Our starting design is a nanobody modelled against a helix and the neighbouring strands of a Fis family transcriptional regulator from Gammaproteobacteria.

The target: MRKNDKKLDNSIRIQLTEVCDYALDHTQGFLWLTHTVDYKRFPNSLAVRCVFTADSLAAAIQETPLNQLIKDKLSTAGINIQFTQIQYTPEKIN

The starting nanobody: QLQLVESGGGLVQAGGSMRLSCAASRNIEYFSVGWHRQAPGKQRELVAKILGDSTDYADSVKGRFTISRDNTKNTVYLQMNSLKVEDTAVYYCAAELRGAYRDYWGQGTQVTVSS

The two are predicted to dock like this:
Amino acid sequence: MRKNDKKLDNSIRIQLTEVCDYALDHTQGFLWLTHTVDYKRFPNSLAVRCVFTADSLAAAIQETPLNQLIKDKLSTAGINIQFTQIQYTPEKIN
Amino acid sequence: QLQLVESGGGLVQAGGSMRLSCAASRNIEYFSVGWHRQAPGKQRELVAKILGDSTDYADSVKGRFTISRDNTKNTVYLQMNSLKVEDTAVYYCAAELRGAYRDYWGQGTQVTVSS
């Protein structure tokens, strides 16, 4: 991993940690989140996966309760993504 | 945020038993929760870990220690049997949410095993 990629990875992790801490306290049905990224295609390759309980997933897909927060937090680190890079999924996937 | 509070430590004779509790401020079903210990002059080491129904133990405690959880009480337990002087340490509860962005740690509880 290149030195700039490590800096970007750290920035992503810092911002998404804040999202995760918020969601644990305030977002009904939230379980965890994770991300993947290919730095050769950054920032378009950055994908954020928000995991919810099965009972809350339909509402989460409709309401996208974390979309704006994720975008805002990443933007403070100079990272701009589109809402299509954020997915809401159940806990029982890989 | 997640807060963890350990309890149940103290002084016990070698060969004795002790049960540690880790009370969480929220549901921890989807956290990996573990007990770590740090003896004086040694590095902190993982003792036991539970995630879902899966458990894992350090070789030094297998057959003597049992980790379990009660999700209705948001609590993880460490049952320690056949205690040895070498088990003397500060025991810490730690939790990690999937995604691995942050570990949450308790303050620790002292376990002292006297011969």

All structures and binding effects here are computed, and only experiments could confirm them. Numbering runs sequentially along each chain, without an antibody scheme.

The binder's CDR3 loop makes most of the contacts. Its Tyr101 lies between the target's helix and His35, its Arg102 and Tyr104 engage target Asp21, and its Leu97 and Arg98 rest on target Trp32. From CDR1, Arg26 and Phe31 cover target Leu24, while Tyr30 reaches target Leu31, Trp32 and Glu91. Framework Gln1 makes a backbone hydrogen bond to target Asp25.

Would you say R102S pushes affinity up or down? Neither direction, the prediction suggests. Binder Arg102 lies against target Thr17 and forms a salt bridge with Asp21. Serine gives up both but hydrogen-bonds to Asp21, which may be compensation enough. The starting sequence remains our working design.

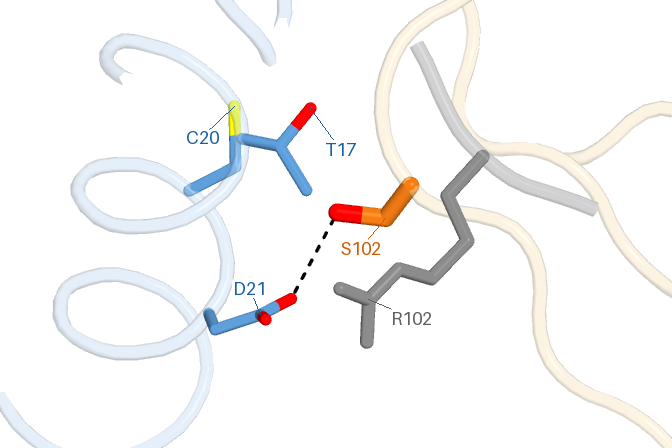
R102S beside target Thr17 and Asp21, with the old side chain gray, the new one orange and target residues blue. Here and below, any dashes link polar atoms that lie close in one sampled model; the text counts only contacts that most of the models share.

If we introduce R26E and Y101E, should we expect the binder to improve? No, expect a decline. Binder Arg26 hydrogen-bonds to the backbone of target Leu24, and Tyr101 fits against target Arg13, Leu16, Thr17 and His35. Neither glutamate can be placed reliably. Losing the ring is a plausible cost, but we cannot separate the swaps.

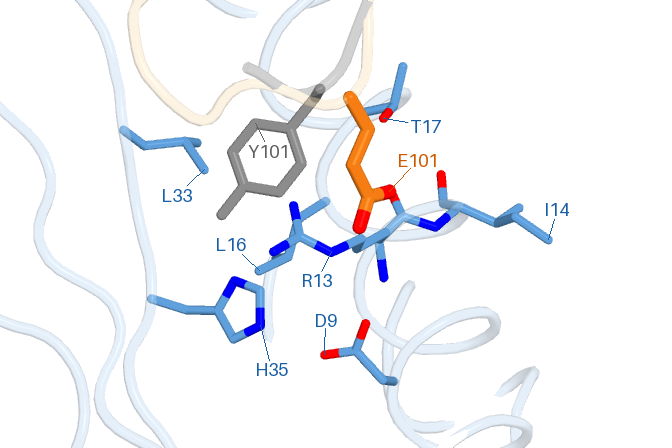
Y101E, laid onto the earlier pose, near target Arg13, Leu16, Thr17 and His35.

Does combining Y30V, R98L and Y104D raise, lower or preserve binding? It lowers predicted binding sharply. The original residues supply hydrogen bonds to target Glu91 and Asp21 and contact with Trp32. This candidate has no trustworthy pose, so repulsion between its new aspartate and target Asp21 is only a possibility.

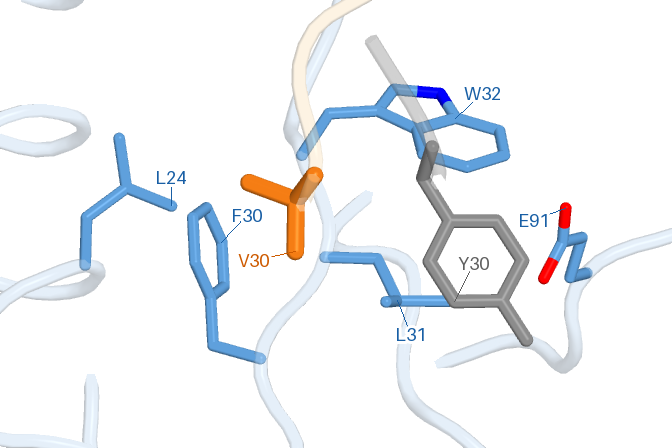
Y30V with target Leu31, Trp32 and Glu91.

What is your view on L97T with A100K: does affinity go up or down? Up, by prediction, and this becomes the working design. Binder Leu97 sits against target Leu24 and Trp32, which the smaller threonine only grazes. Lys100 brushes target Arg13, where alanine has no lasting contact. Binder Arg98 also gains a salt bridge to target Glu91, so the benefit may come from the loop settling differently, though neither swap can claim it alone.

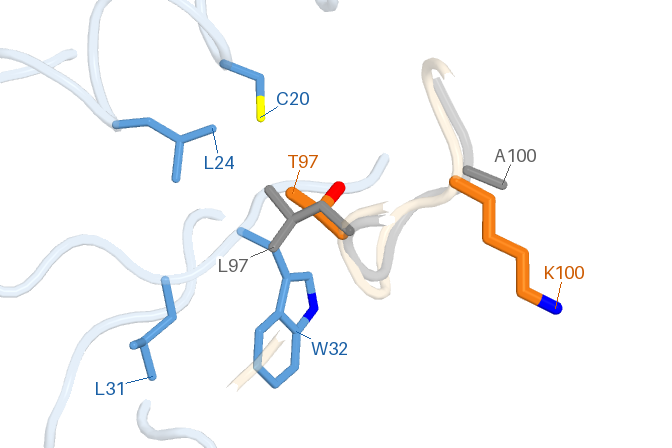
L97T and A100K with target Cys20, Leu24, Leu31 and Trp32.

Should we expect K100W to improve the binder? No, weaker binding is expected. Lysine and tryptophan both merely skim target Arg13, so the large ring finds no new surface to cover. The contacts do not explain the decline.

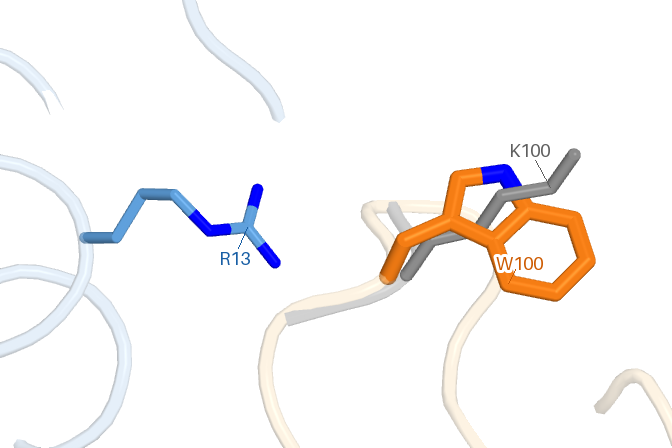
K100W beside target Arg13.

Taken together, do R26V, S32I and S54R raise, lower or preserve binding? They are predicted to raise it, and all three enter the working design. Binder Arg26 has been hydrogen-bonding to target Leu24 and, by now, forming a salt bridge with Asp25, while valine touches both only lightly. Binder positions 32 and 54 make no stable contact before or after, leaving the gain unexplained.

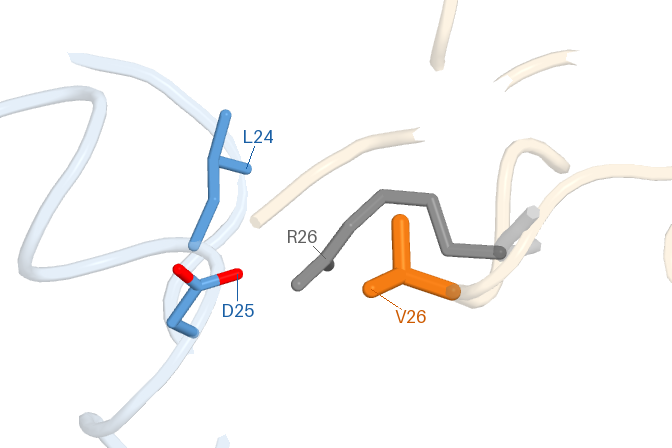
R26V beside target Leu24 and Asp25.

Which way do you think F31I moves affinity? Neither way, as computed, so phenylalanine stays. Isoleucine loses the ring's contact with target Leu24, and binder Thr97, now settled on target Trp32, slips off it. Binder Leu2 moves against target Leu24, however, perhaps offsetting the losses.

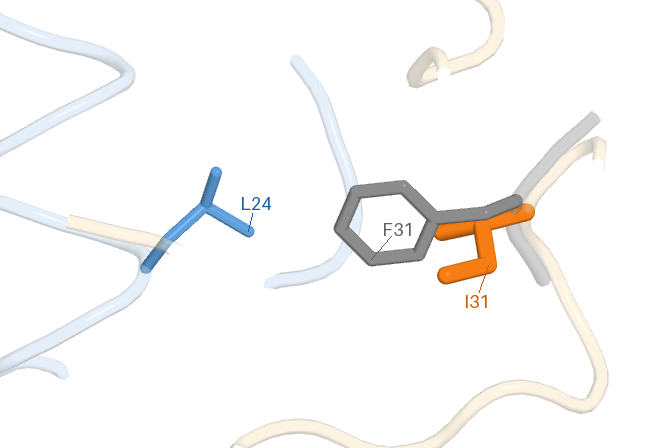
F31I beside target Leu24.

If we make T97P, is improvement likely? No, expect a steep decline. Binder Thr97 nestles against target Leu24 and Trp32, whereas proline meets Cys20 instead. Proline restricts the backbone and lacks an amide hydrogen, so it may bend CDR3 away from that hydrophobic patch.

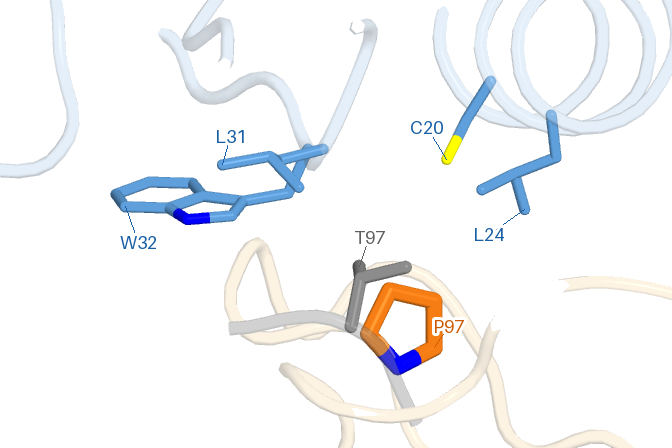
T97P among target Cys20, Leu24, Leu31 and Trp32.

Can you tell whether Y30F with F31R raises, lowers or preserves binding? It greatly lowers modelled binding. Binder Phe30 keeps target Leu31 but loses Glu91, while Arg31 stays on target Leu24 and adds a salt bridge to Asp21. The pose shifts, and the binder loses Gln1's hydrogen bond as its Thr97 trades target Leu24 and Trp32 for Cys20. A new salt bridge apparently cannot repay that much disruption.

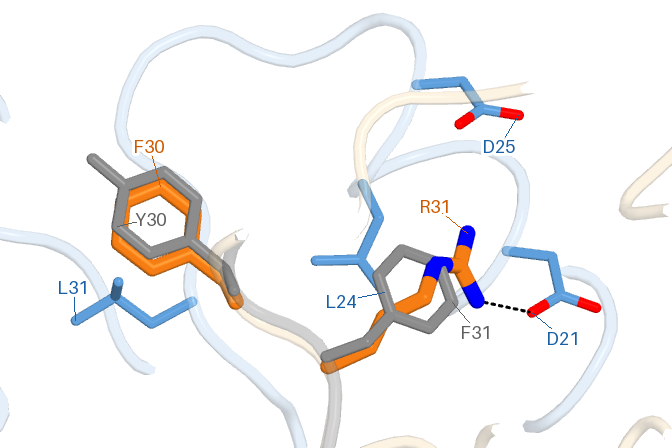
Y30F and F31R near target Asp21, Leu24 and Leu31, with the old binder laid onto the new pose.

Do you suppose V26A, Y30P and Y104W send affinity up or down? Far down, the prediction says. Binder Ala26 loses valine's faint contacts, and Pro30 holds target Leu31 without Glu91. Trp104 only grazes target Asp21 and Leu24, losing tyrosine's hydrogen bond to the former. Binder Thr97 also leaves its patch, and any of these losses could contribute.

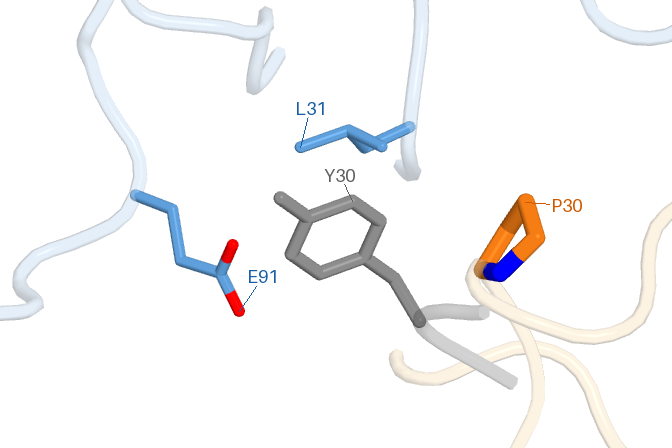
Y30P with target Leu31 and Glu91.

Would introducing R98Y give us a better binder? No, expect a much weaker one. Binder Arg98 lies along target Trp32 and pairs its charge with Glu91. Tyrosine's placement is uncertain, but a neutral ring cannot make that salt bridge, which probably matters.

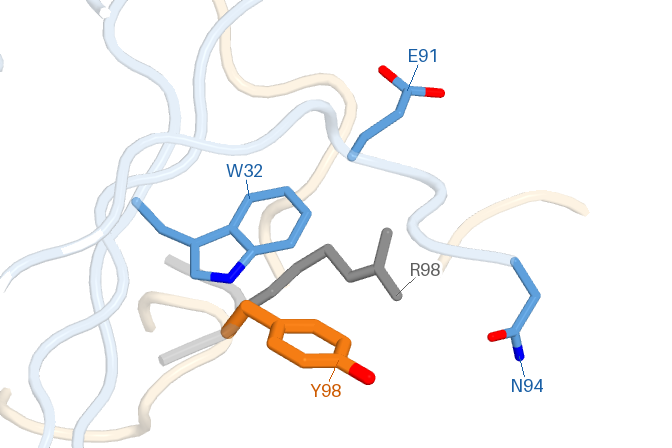
R98Y near target Trp32, Glu91 and Asn94.

Is binding raised, lowered or preserved by F31Y with R98E? Lowered, by a wide predicted margin. The swaps add a hydroxyl to the ring that covers target Leu24 and reverse the charge facing target Glu91. No dependable pose emerges, so repulsion between the glutamates is an inference, and the tyrosine's share is unknown.

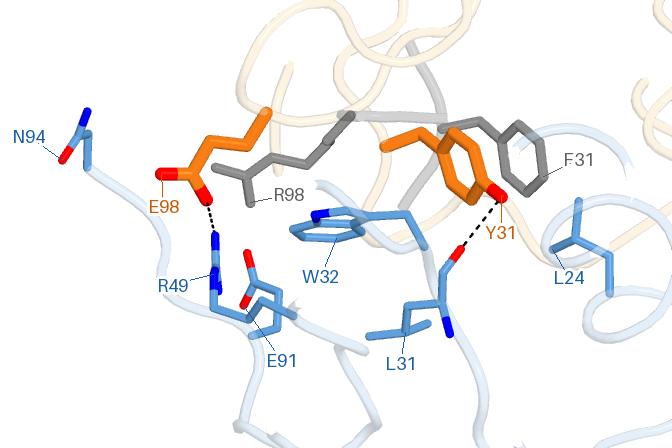
R98E and F31Y with target Leu24, Trp32 and Glu91.

Where would you guess T97V and Y101V take affinity? Down, as modelled. Binder Val97 keeps threonine's contacts with target Leu24 and Trp32. Val101 loses the tyrosine's broad seat and its hydrogen bonds to target His35, and just brushes Leu24 and Leu31 in a different pose. That makes Y101V the likelier cause, although this candidate does not isolate it.

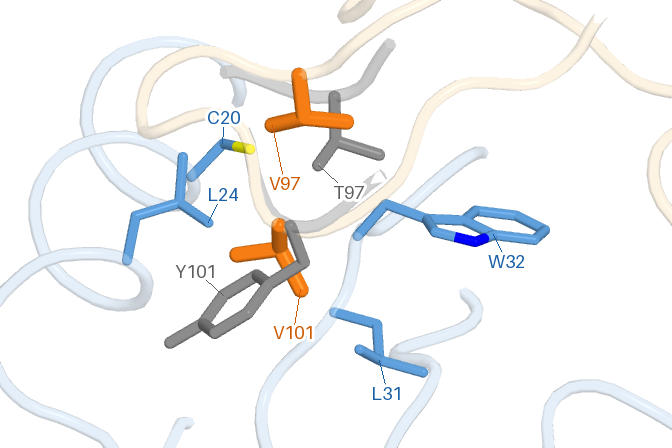
Y101V and T97V near target Leu24, Leu31 and Trp32, with the old binder laid onto the new pose.

If we introduce D103T, should the binder improve? Yes, improvement is expected, and the swap joins the working design. Neither residue has a steady hold on the target, so contacts offer no explanation. Removing a negative charge might help a loop that faces the target's acidic Asp21 and Glu91.

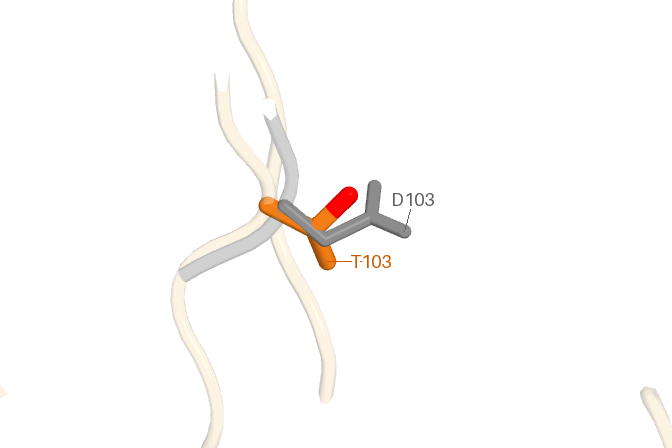
D103T, with no target residue close enough to be drawn.

Does Y30N raise, lower or preserve binding? It lowers predicted binding. Binder Tyr30 spans target Leu31 and Glu91, while asparagine retains only Leu31. The shorter side chain seems unable to bridge the two.

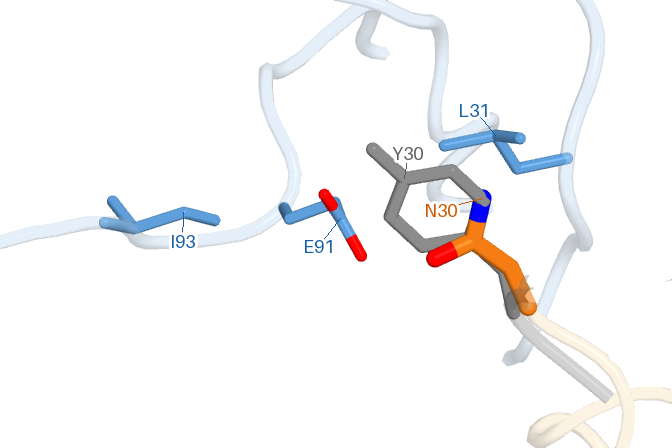
Y30N near target Leu31, Glu91 and Ile93.

In your opinion, does Y30K push affinity up or down? Steeply down, by prediction. Lysine leaves target Leu31 and Glu91 to touch Leu24 and hydrogen-bond to the backbone of target Phe30. Binder Gln1 loses its hydrogen bond, and Thr97 exchanges target Leu24 and Trp32 for Cys20. No salt bridge to Glu91 appears, and the ring may have been helping to position the rest of the interface.

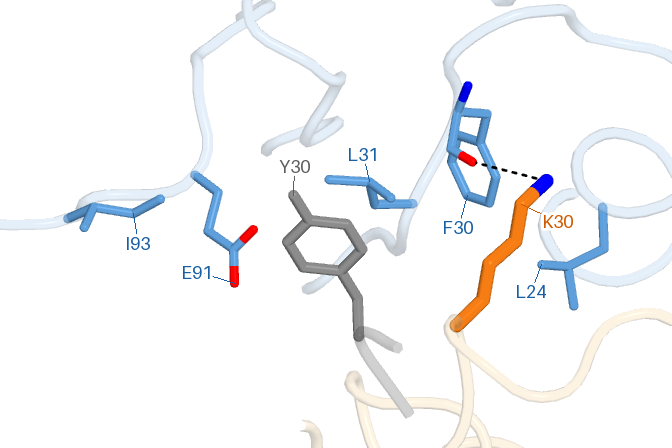
Y30K with target Leu24, Phe30, Leu31 and Glu91.

The best design overall carries R26V, S32I, S54R, L97T, A100K and D103T. It is predicted to bind far better than the start, with moderate confidence in its modelled interface.

Its sequence: QLQLVESGGGLVQAGGSMRLSCAASVNIEYFIVGWHRQAPGKQRELVAKILGDRTDYADSVKGRFTISRDNTKNTVYLQMNSLKVEDTAVYYCAAETRGKYRTYWGQGTQVTVSS

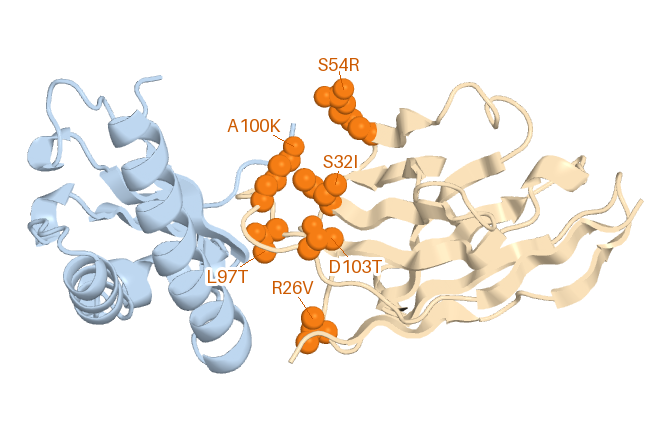
The whole final complex, with the target pale blue, the binder pale orange and side chains that differ from the start as orange spheres.

So what does this target want? The predictions favor a binder with tyrosine at 30, spanning target Leu31 and Glu91, and arginine at 98, joining target Trp32 and Glu91. Threonine suits binder position 97, against target Leu24 and Trp32. They also favor keeping binder Tyr101 between the helix and target His35, and Tyr104 bonded to target Asp21, though that evidence comes from combined swaps.

Binder position 31 tolerates isoleucine and 102 tolerates serine, and gains can come from positions with little direct contact, such as 103. The predictions argue against proline at 97, tryptophan at 100, removing the positive charge at 98, and trading the interface tyrosines for small or charged side chains.